# Changing a nanobody against an alpha-D-phosphohexomutase C-terminal domain-containing protein

Target, from Phycisphaerae: MIEPLRKYAQSGEINFECEDIEETFEALKATYPDADMMEMDGLSLDTGRWWANIRASNTEPLLRLNVETFSPDELETALKELGPLLGRRVAH

Starting nanobody, numbered sequentially: QVQLVESGGGLVQAGGSLRLSCVVSGSIFKFQIMGWYRQAPGKQRELVAAISSKGYTKYVDSVKGRFTISKDNAKKTVYLQMNSLKPEDTADYFCNLERRLGGGLDVWGQGTQVTVSS

Computed backbone of the complex, before any changes:
């Protein structure tokens, strides 16, 4: 079956250097109190405008962000909101 | 475990209207997006409209202003109101339920045919 054309915007995996993962997760929850949340594989947030998963690396002081939105403009906005909360963005 | 049943398709004259329904049975979880897709013969199945768990919507350009996606959480039903139908809207229409970001859930209905005659 040919893969359906979904036309969502996706960030791919973006890495951030983070000193205190627990404090960061608490700040995210406080910043988005109305978001749907799930903590089974890191922290997942769904605001309706964007969907994000933030996962700690097992081996490095890194957070890994994946964001998806309906449109590229919404994705850019979401990354500008989330980035400052996660730490310093680093290369692969 | 989760099943989707579409209804409401049929034959309609250009300029006419149809309302498609998609009833969800089984467990529904957070982070779900529901959508309507369509597939004409020999074409790739493509998104028509999507609605998030919180009611935000997306439409492809070719249907904006003519189609409206909505949902009724109490009835576990998602609707596609199709107005000002054109022959190029002729396709099989499929309801989809997916969970974003690590969900692994991607469920499809069997489809309902919409045929728009000139």
């Amino acid at each position: 079956m040919i893969e359906p054309l979904r036309k969502y915007a996706q960030s791919g995996e973006i890495n951030f250097e983070c000193e205190d993962i627990e404090e960061t997760f608490e700040a995210l929850k406080a910043t988005y109190p109305d978001a749907d949340m799930m903590e089974m594989d890191g922290l997942s947030l769904d605001t309706g405008r964007w969907w994000a998963n933030i996962r700690a690396s097992n081996t490095e002081p890194l957070l890994r962000l994946n964001v998806e939105t309906f449109s590229p403009d919404e994705l850019e906005t979401a990354l500008k909101e989330l980035g400052p909360l996660l730490g310093r963005r680093v290369a692969h | 475990q989760v099943q989707l049943v579409e209804s409401g398709g049929g034959l309609v004259q250009a300029g006419g209207s149809l309302r498609l329904s998609c009833v969800v049975s089984g467990s529904i979880f957070k982070f779900q997006i529901m959508g309507w897709y369509r597939q004409a013969p020999g074409k790739q199945r493509e998104l028509v409209a999507a609605i998030s768990s919180k009611g935000y919507t997306k439409y492809v350009d070719s249907v904006k202003g003519r189609f409206t996606i909505s949902k009724d959480n109490a009835k576990k039903t998602v609707y596609l109101q199709m107005n000002s139908l054109k022959p190029e809207d002729t396709a099989d229409y499929f309801c989809n339920l997916e969970r974003r970001l690590g969900g692994g859930l991607d469920v499809w209905g069997q489809g309902t045919q919409v045929t728009v005659s000139s």

All structures and outcomes here come from computational predictions of the interface, not from measurements.

## Step 1: Ile33Val, Thr57Val, Gly102Tyr

The binder's Ile33 rested on target Phe70, Thr57 grazed it, and Gly102 had no steady partner. The changed design ranked better and became the reference. Val33 reached target Tyr8 and Trp51 as well as Phe70, Val57 stayed peripheral, and Tyr102 met Met38 and Met40. Added hydrophobic packing probably helped.

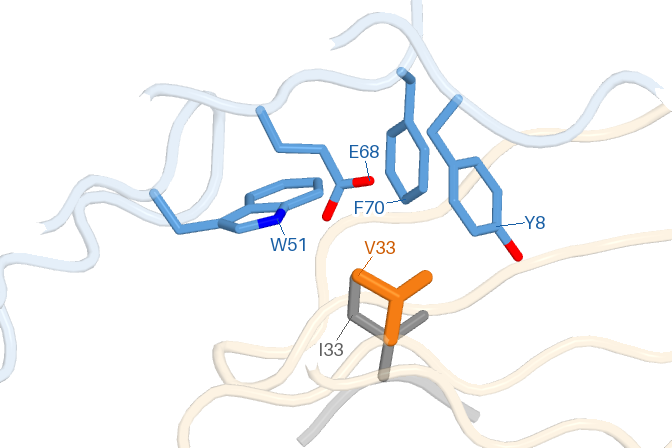
Ile33Val beside Tyr8, Trp51 and Phe70, with the old side chain gray, the new one orange and target residues blue. In every panel, a dashed line is a polar contact in that particular model; the text counts only contacts that most of the models share.

## Step 2: Phe31Asp, Ser52Ile, Asp106Tyr

Phe31 covered target Asp36–Met38 and Ser44–Asp46, Ser52 hydrogen-bonded to the target's Gly48 backbone, and Asp106 formed a salt bridge with target Lys7. The combination was computed to be strongly unfavorable, with no reliable pose. Removing polar partners while placing a carboxylate near the target's aspartates may explain it.

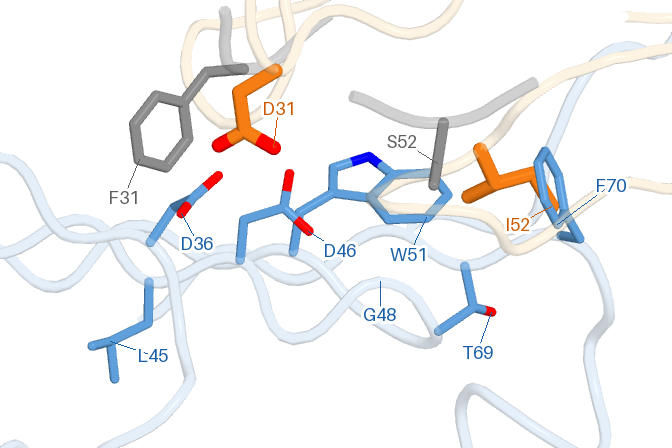
Phe31Asp and Ser52Ile, overlaid on the earlier pose near target Asp36, Asp46 and Gly48.

## Step 3: Phe31Trp, Val33Leu, Asp106Gly

Phe31 lay across the target's Met38 patch, Val33 among its aromatics, and Asp106 against its Lys7. This variant ranked far worse and could not be placed confidently. Larger side chains may have crowded the interface, and glycine could not keep the salt bridge.

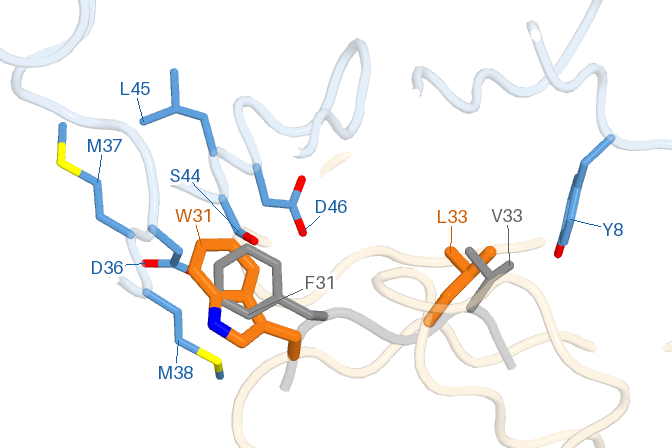
Phe31Trp and Val33Leu near target Tyr8, Met38 and Asp46.

## Step 4: Tyr56Leu, Val57Ile, Leu101Arg

Tyr56 leaned on target Gly48 and Arg49, Val57 brushed Phe70, and Leu101 sat against Trp51, Ala52 and Asn66–Glu68. Binding was predicted to weaken sharply, and the pose became uncertain. Arginine may have been costly to bury where leucine had packed.

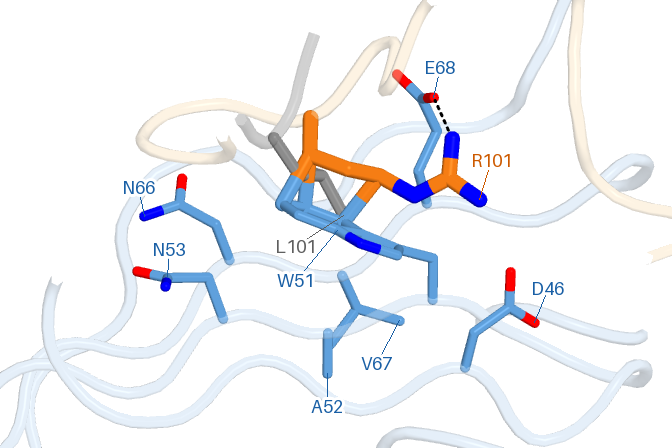
Leu101Arg near target Trp51, Ala52 and Asn66.

## Step 5: Ser53Ile, Glu98Lys, Asp106Asn

Ser53 only skimmed target Asp46, while Glu98 and Asp106 both paired with target Lys7. The modelled interface deteriorated badly, leaving no dependable pose. Lys98 might have suited nearby target Glu68, but losing the acids around Lys7 probably mattered more.

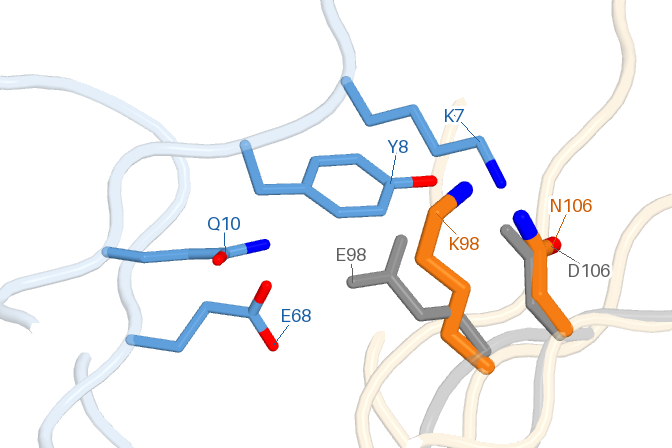
Glu98Lys and Asp106Asn, overlaid on the earlier pose near target Lys7 and Glu68.

## Step 6: Asn96Gln, Glu98Lys, Asp106Trp

Asn96 lightly touched target Lys7, the salt-bridge partner of Glu98 and Asp106. The result ranked far below the reference, without a settled binding mode. As in step 5, a lysine faced by another positive charge and stripped of its acidic partners was a plausible cause.

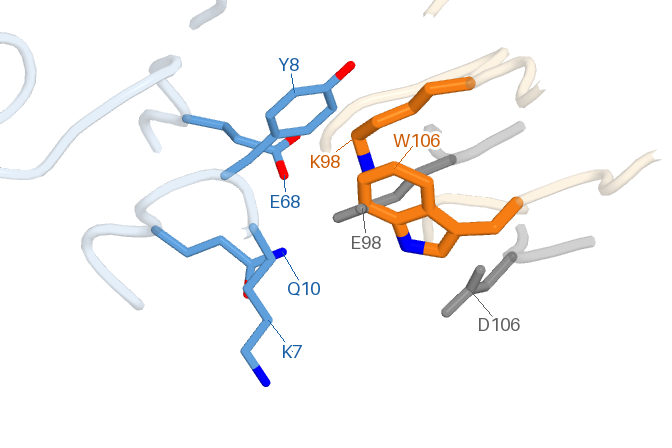
Glu98Lys and Asp106Trp near target Lys7, Tyr8 and Glu68.

## Step 7: Phe31Pro, Val57Thr, Tyr102Ser

Phe31 spread over the target's Asp36–Met38 and Ser44–Asp46, Val57 grazed Phe70, and Tyr102 touched Met38 and Met40. The modelled interface improved, making this the new reference. Pro31 barely reached target Asp46, Thr57 remained marginal, and Ser102 met Asn53. Meanwhile, binder Lys30 gained a salt bridge to target Asp36, and binder Gln32 settled on Asp46 and Trp51. Proline may have reshaped CDR1 to bring these neighbors into play.

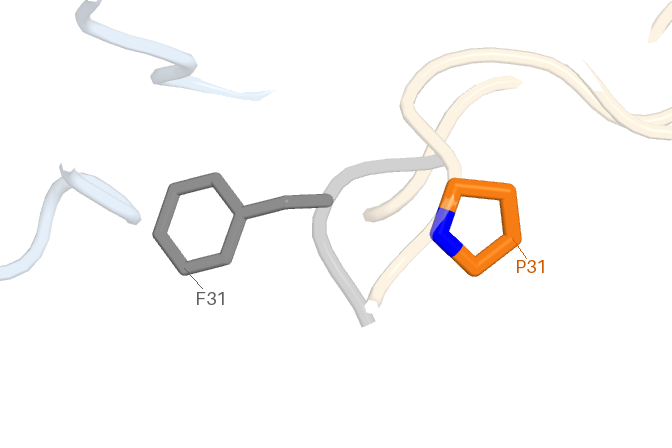
Phe31Pro, with the old binder overlaid on the new pose and no target residue close enough to draw.

## Step 8: Pro31Phe, Glu98Asp, Ser102Tyr

Pro31 hardly touched target Asp46, Glu98 paired with Lys7, and Ser102 rested on Asn53. These changes were computed to be unfavorable. Phe31 recovered its broad patch and Tyr102 hydrogen-bonded to target Ser44, but the binder's Lys30 and Gln32 lost their recent gains. The shorter Asp98 bonded to target Tyr8 instead of Lys7. The lost salt bridges perhaps outweighed the extra packing.

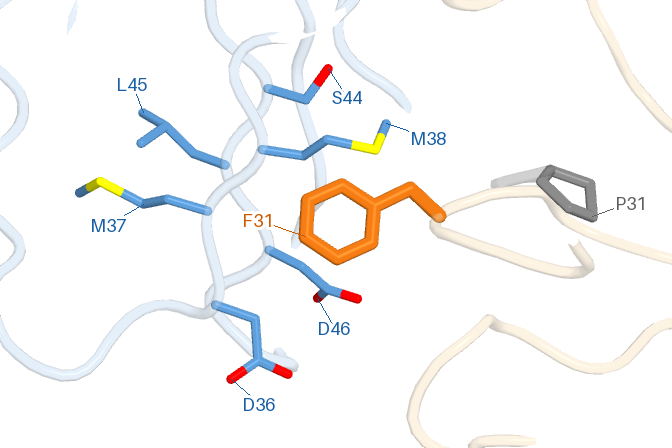
Pro31Phe near target Asp36, Met38 and Asp46, with the old binder overlaid on the new pose.

## Step 9: Lys54Val, Arg100Lys, Ser102Thr

Lys54 lay along target Thr47 and Gly48, Arg100 formed a salt bridge with Glu68, and Ser102 touched Asn53. The design ranked much worse, and its placement was unreliable. Valine may have been too short for that acidic edge of the target, though the cause remained unclear.

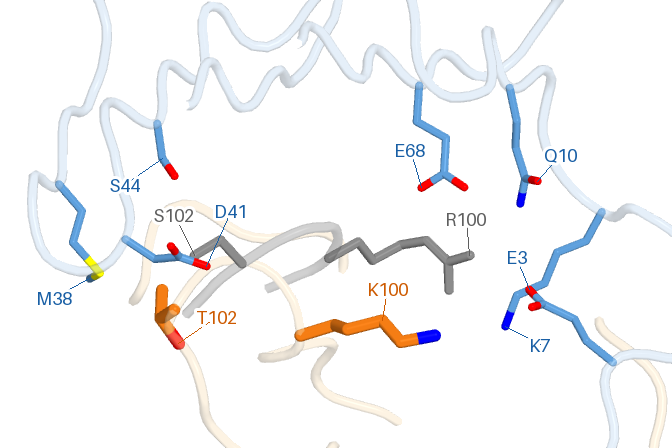
Arg100Lys and Ser102Thr, overlaid on the earlier pose near target Lys7, Ser44 and Glu68.

## Step 10: Arg99Phe, Arg100Tyr, Ser102Tyr

Arg99 touched target Met38 and Ser102 touched Asn53, while Arg100 paired with Glu68 but sat near the like-charged Lys7. The changes were predicted to strengthen binding, and this design became the reference. In a shifted pose, Tyr100 packed against target Gln10, Trp51 and Asn66–Glu68, hydrogen-bonding to the Val67 backbone. Tyr102 took over Met38, and Phe99 had no steady contact. Tyr100 seemed the likeliest contributor, combining packing with relief from charge repulsion.

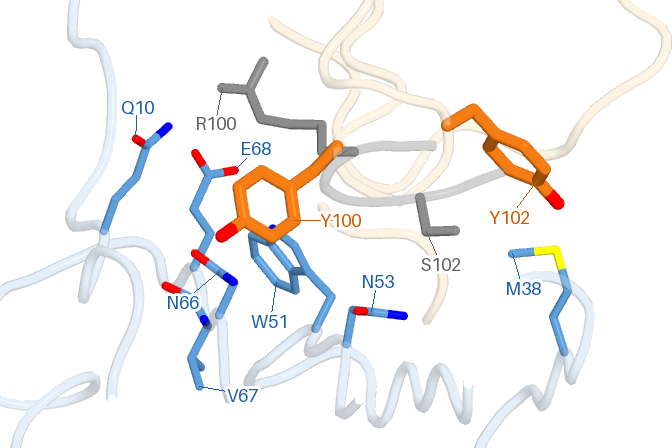
Arg100Tyr and Ser102Tyr near target Gln10, Met38, Trp51 and Val67.

## Step 11: Lys30Arg, Gln32Phe, Ser53Asn

Lys30 paired with target Asp36, Gln32 rested on Trp51, and Ser53 hydrogen-bonded to Asp46. A steep deterioration of the modelled interface followed, with no trustworthy pose. Each replacement was bulkier, so crowding was a possible explanation.

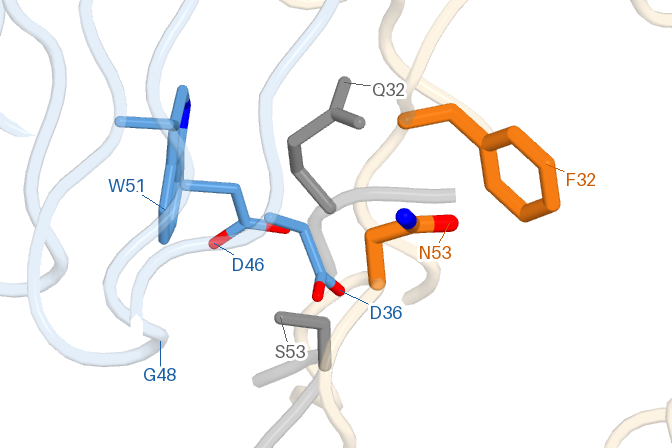
Ser53Asn and Gln32Phe near target Asp36, Asp46 and Trp51.

## Step 12: Ala50Leu, Tyr56Leu, Lys58Phe

Ala50 nestled against target Tyr8 and Phe70, Tyr56 covered Gly48 and Arg49, and Lys58 hydrogen-bonded to the Phe70 backbone. Predicted binding weakened greatly, and no convincing pose emerged. Leu50 may have overfilled a tight space, while Phe58 could not supply lysine's hydrogen bond.

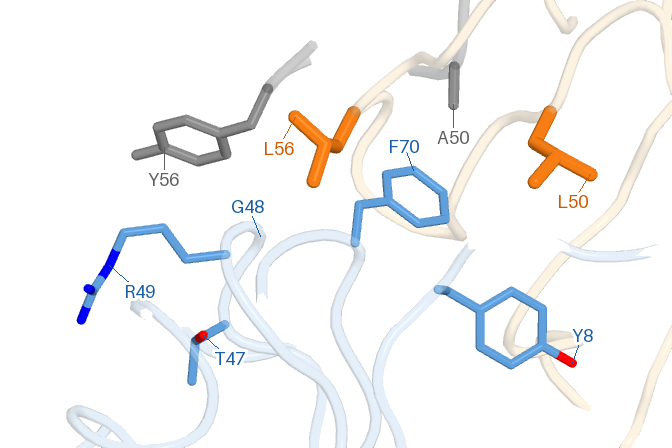
Tyr56Leu and Ala50Leu near target Tyr8, Arg49 and Phe70.

## Step 13: Lys58His, Tyr102Phe, Asp106Thr

Lys58 bonded to the target's Phe70 backbone, Tyr102 touched Met38, and Asp106 paired with Lys7. This set was computed to be very unfavorable. His58 kept only its packing, Thr106 lost contact, and Phe102 moved to target Trp51–Asn53 and Asn66–Glu68. Binder Tyr37 also let go of target Leu5, Lys7 and Tyr8. The new packing apparently could not replace those anchors.

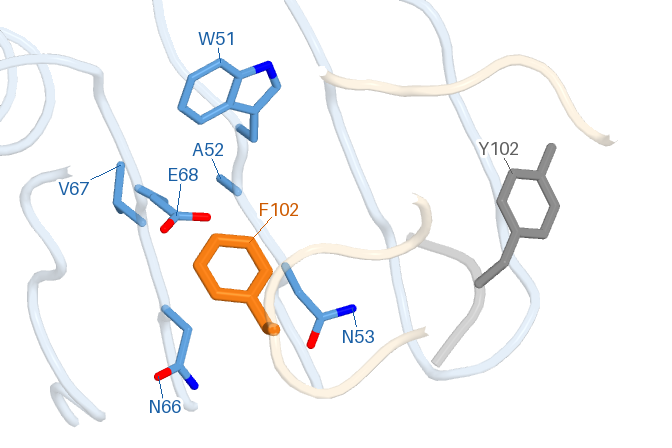
Tyr102Phe near target Trp51, Asn53 and Asn66, with the old binder overlaid on the new pose.

## Step 14: Ser53Leu, Lys54Gln, Thr57Asp

Ser53 bonded to target Asp46, Lys54 engaged Asp36 and the Asp34 backbone, and Thr57 brushed Phe70. The variant ranked far worse, with its docking unresolved. Removing a hydroxyl and a positive charge while adding an acid probably suited this aspartate-rich surface poorly.

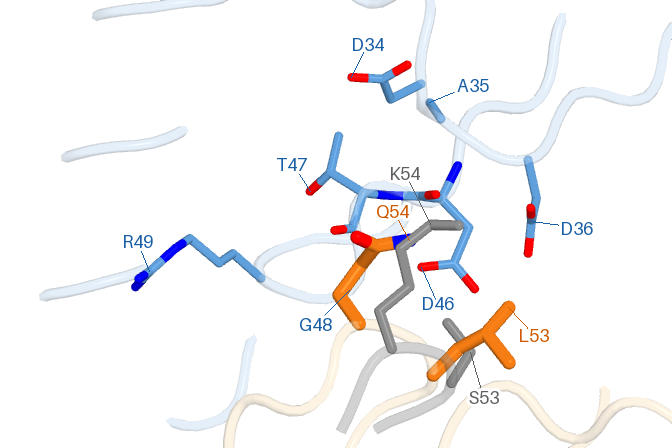
Lys54Gln and Ser53Leu, overlaid on the earlier pose near target Asp34, Asp36 and Asp46.

## Step 15: Ile51Gly, Tyr100Val, Tyr102His

Binder Ile51 grazed target Phe70, Tyr100 occupied the site around Val67, and Tyr102 rested on Met38. The modelled interface deteriorated markedly. Gly51 stayed marginal, Val100 kept only target Trp51, and His102 scarcely reached Met38 and Met40. Binder Leu101 also slid off target Trp51 and Ala52, suggesting that CDR3 had lost its seating.

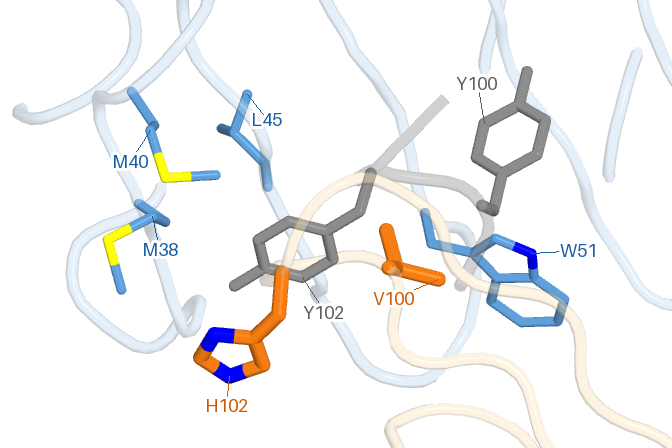
Tyr100Val and Tyr102His near target Met38, Met40 and Trp51, with the old binder overlaid on the new pose.

## Step 16: Glu98Gln, Tyr100Trp, Leu101Ile

Glu98 paired with target Lys7, Tyr100 bonded to the Val67 backbone, and Leu101 covered Ser44 and Trp51–Asn53. Much weaker binding was predicted. Gln98 exchanged the salt bridge for a hydrogen bond to target Glu68, Trp100 found no steady partner, and Ile101 barely met Ala52. Side-chain shape evidently mattered here, beyond hydrophobicity alone.

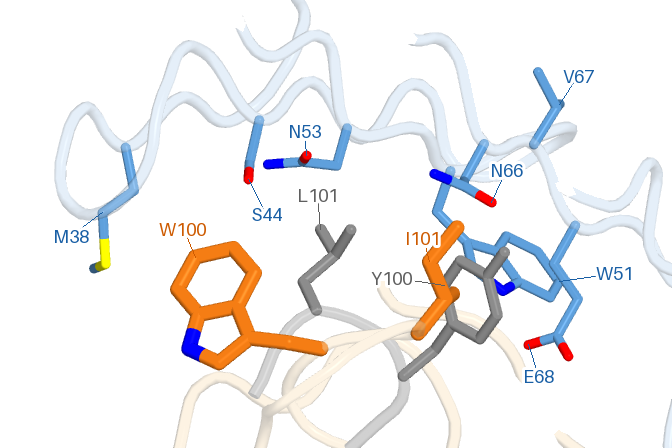
Tyr100Trp and Leu101Ile near target Trp51, Asn53 and Val67.

## Step 17: Ser52Thr, Ser53Arg, Asp106Ser

Ser52 bonded to the target's Gly48 backbone, Ser53 to Asp46, and Asp106 paired with Lys7. The design fell far down the ranking and lacked a credible pose. Arginine could complement the target's acids, but there may have been too little room, and the Lys7 pairing was removed too.

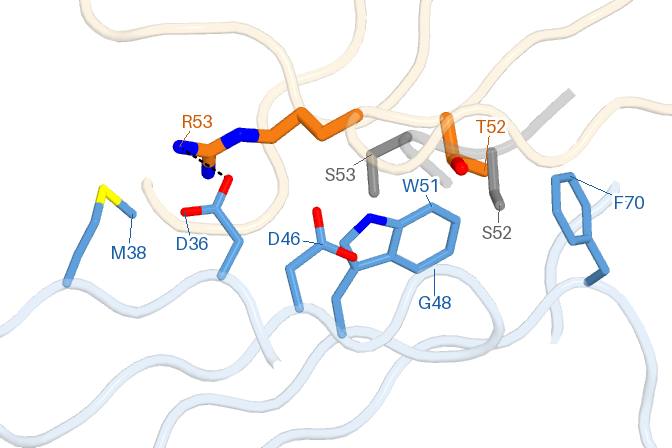
Ser52Thr and Ser53Arg near target Asp46, Gly48 and Trp51.

## Step 18: Tyr100Lys, Leu101Ile, Asp106Thr

Tyr100 and Leu101 both packed against target Trp51 and its surroundings, while Asp106 held Lys7. The trio was computed to be highly unfavorable. Lys100 formed a salt bridge with target Glu68, Ile101 moved toward Asp36 and Asp46, and Thr106 made no steady contact. The new charge pair seemingly fell short of repaying these disruptions.

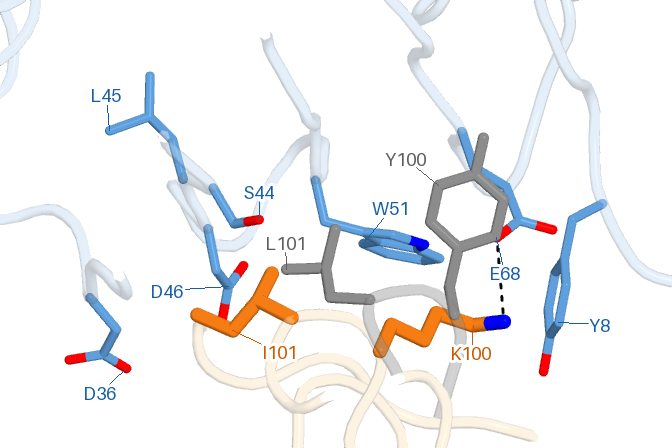
Leu101Ile and Tyr100Lys near target Asp36, Trp51 and Glu68.

## Step 19: Ser53Gly, Thr57Ser, Tyr100Arg

Ser53 bonded to target Asp46, Thr57 skimmed Phe70, and Tyr100 spanned Gln10, Trp51 and Asn66–Glu68. This design ranked far worse than the reference. Gly53 and Ser57 lost contact, and Arg100 made only a salt bridge with target Glu68. Losing tyrosine's packing and serine's hydrogen bond probably both contributed.

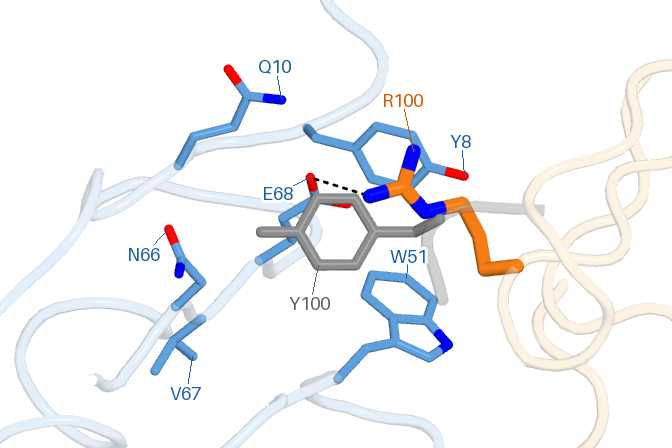
Tyr100Arg near target Trp51, Val67 and Glu68.

## The resulting design

The step 10 design was the best overall, ranking far better than the start with a confidently predicted interface. It carried Phe31Pro, Ile33Val, Arg99Phe, Arg100Tyr and Gly102Tyr.

Final sequence: QVQLVESGGGLVQAGGSLRLSCVVSGSIFKPQVMGWYRQAPGKQRELVAAISSKGYTKYVDSVKGRFTISKDNAKKTVYLQMNSLKPEDTADYFCNLEFYLYGGLDVWGQGTQVTVSS

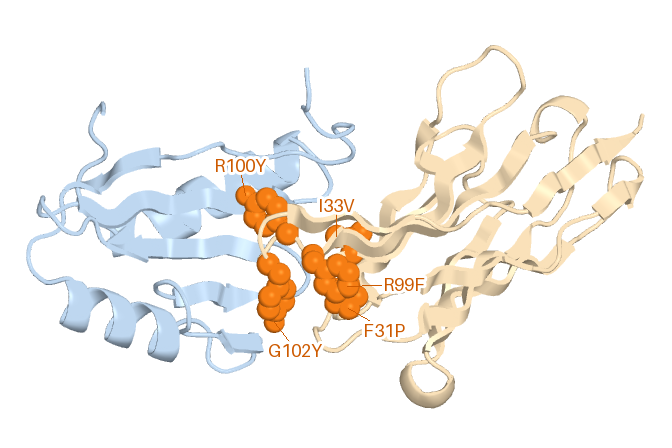
The final complex, with the target pale blue, the binder pale orange and side chains that differ from the start as orange spheres.

## What this target wants

Every step bundled changes, so single-position preferences remain inferences. In CDR3, the predictions favored Tyr100 for packing and a hydrogen bond to the target's Val67 backbone, with Leu101 beside target Trp51. They also favored Glu98 and Asp106 facing target Lys7: every variant replacing either acid ranked lower.

Against the target's Tyr8, Trp51 and Phe70, the models favored compact binder residues: Val33, Ala50 and Ser52. Binder Tyr37 and Lys58 added hydrogen bonds, and Tyr56 covered the target's Gly48–Arg49 loop. On the acidic edge, they favored Lys30 and Lys54 for target Asp36, and Ser53's small hydroxyl for Asp46. Pro31 featured in the top designs despite touching little.

The predictions argued against enlarging the small residues, removing those charge pairs, or trading Tyr100 for a salt bridge alone.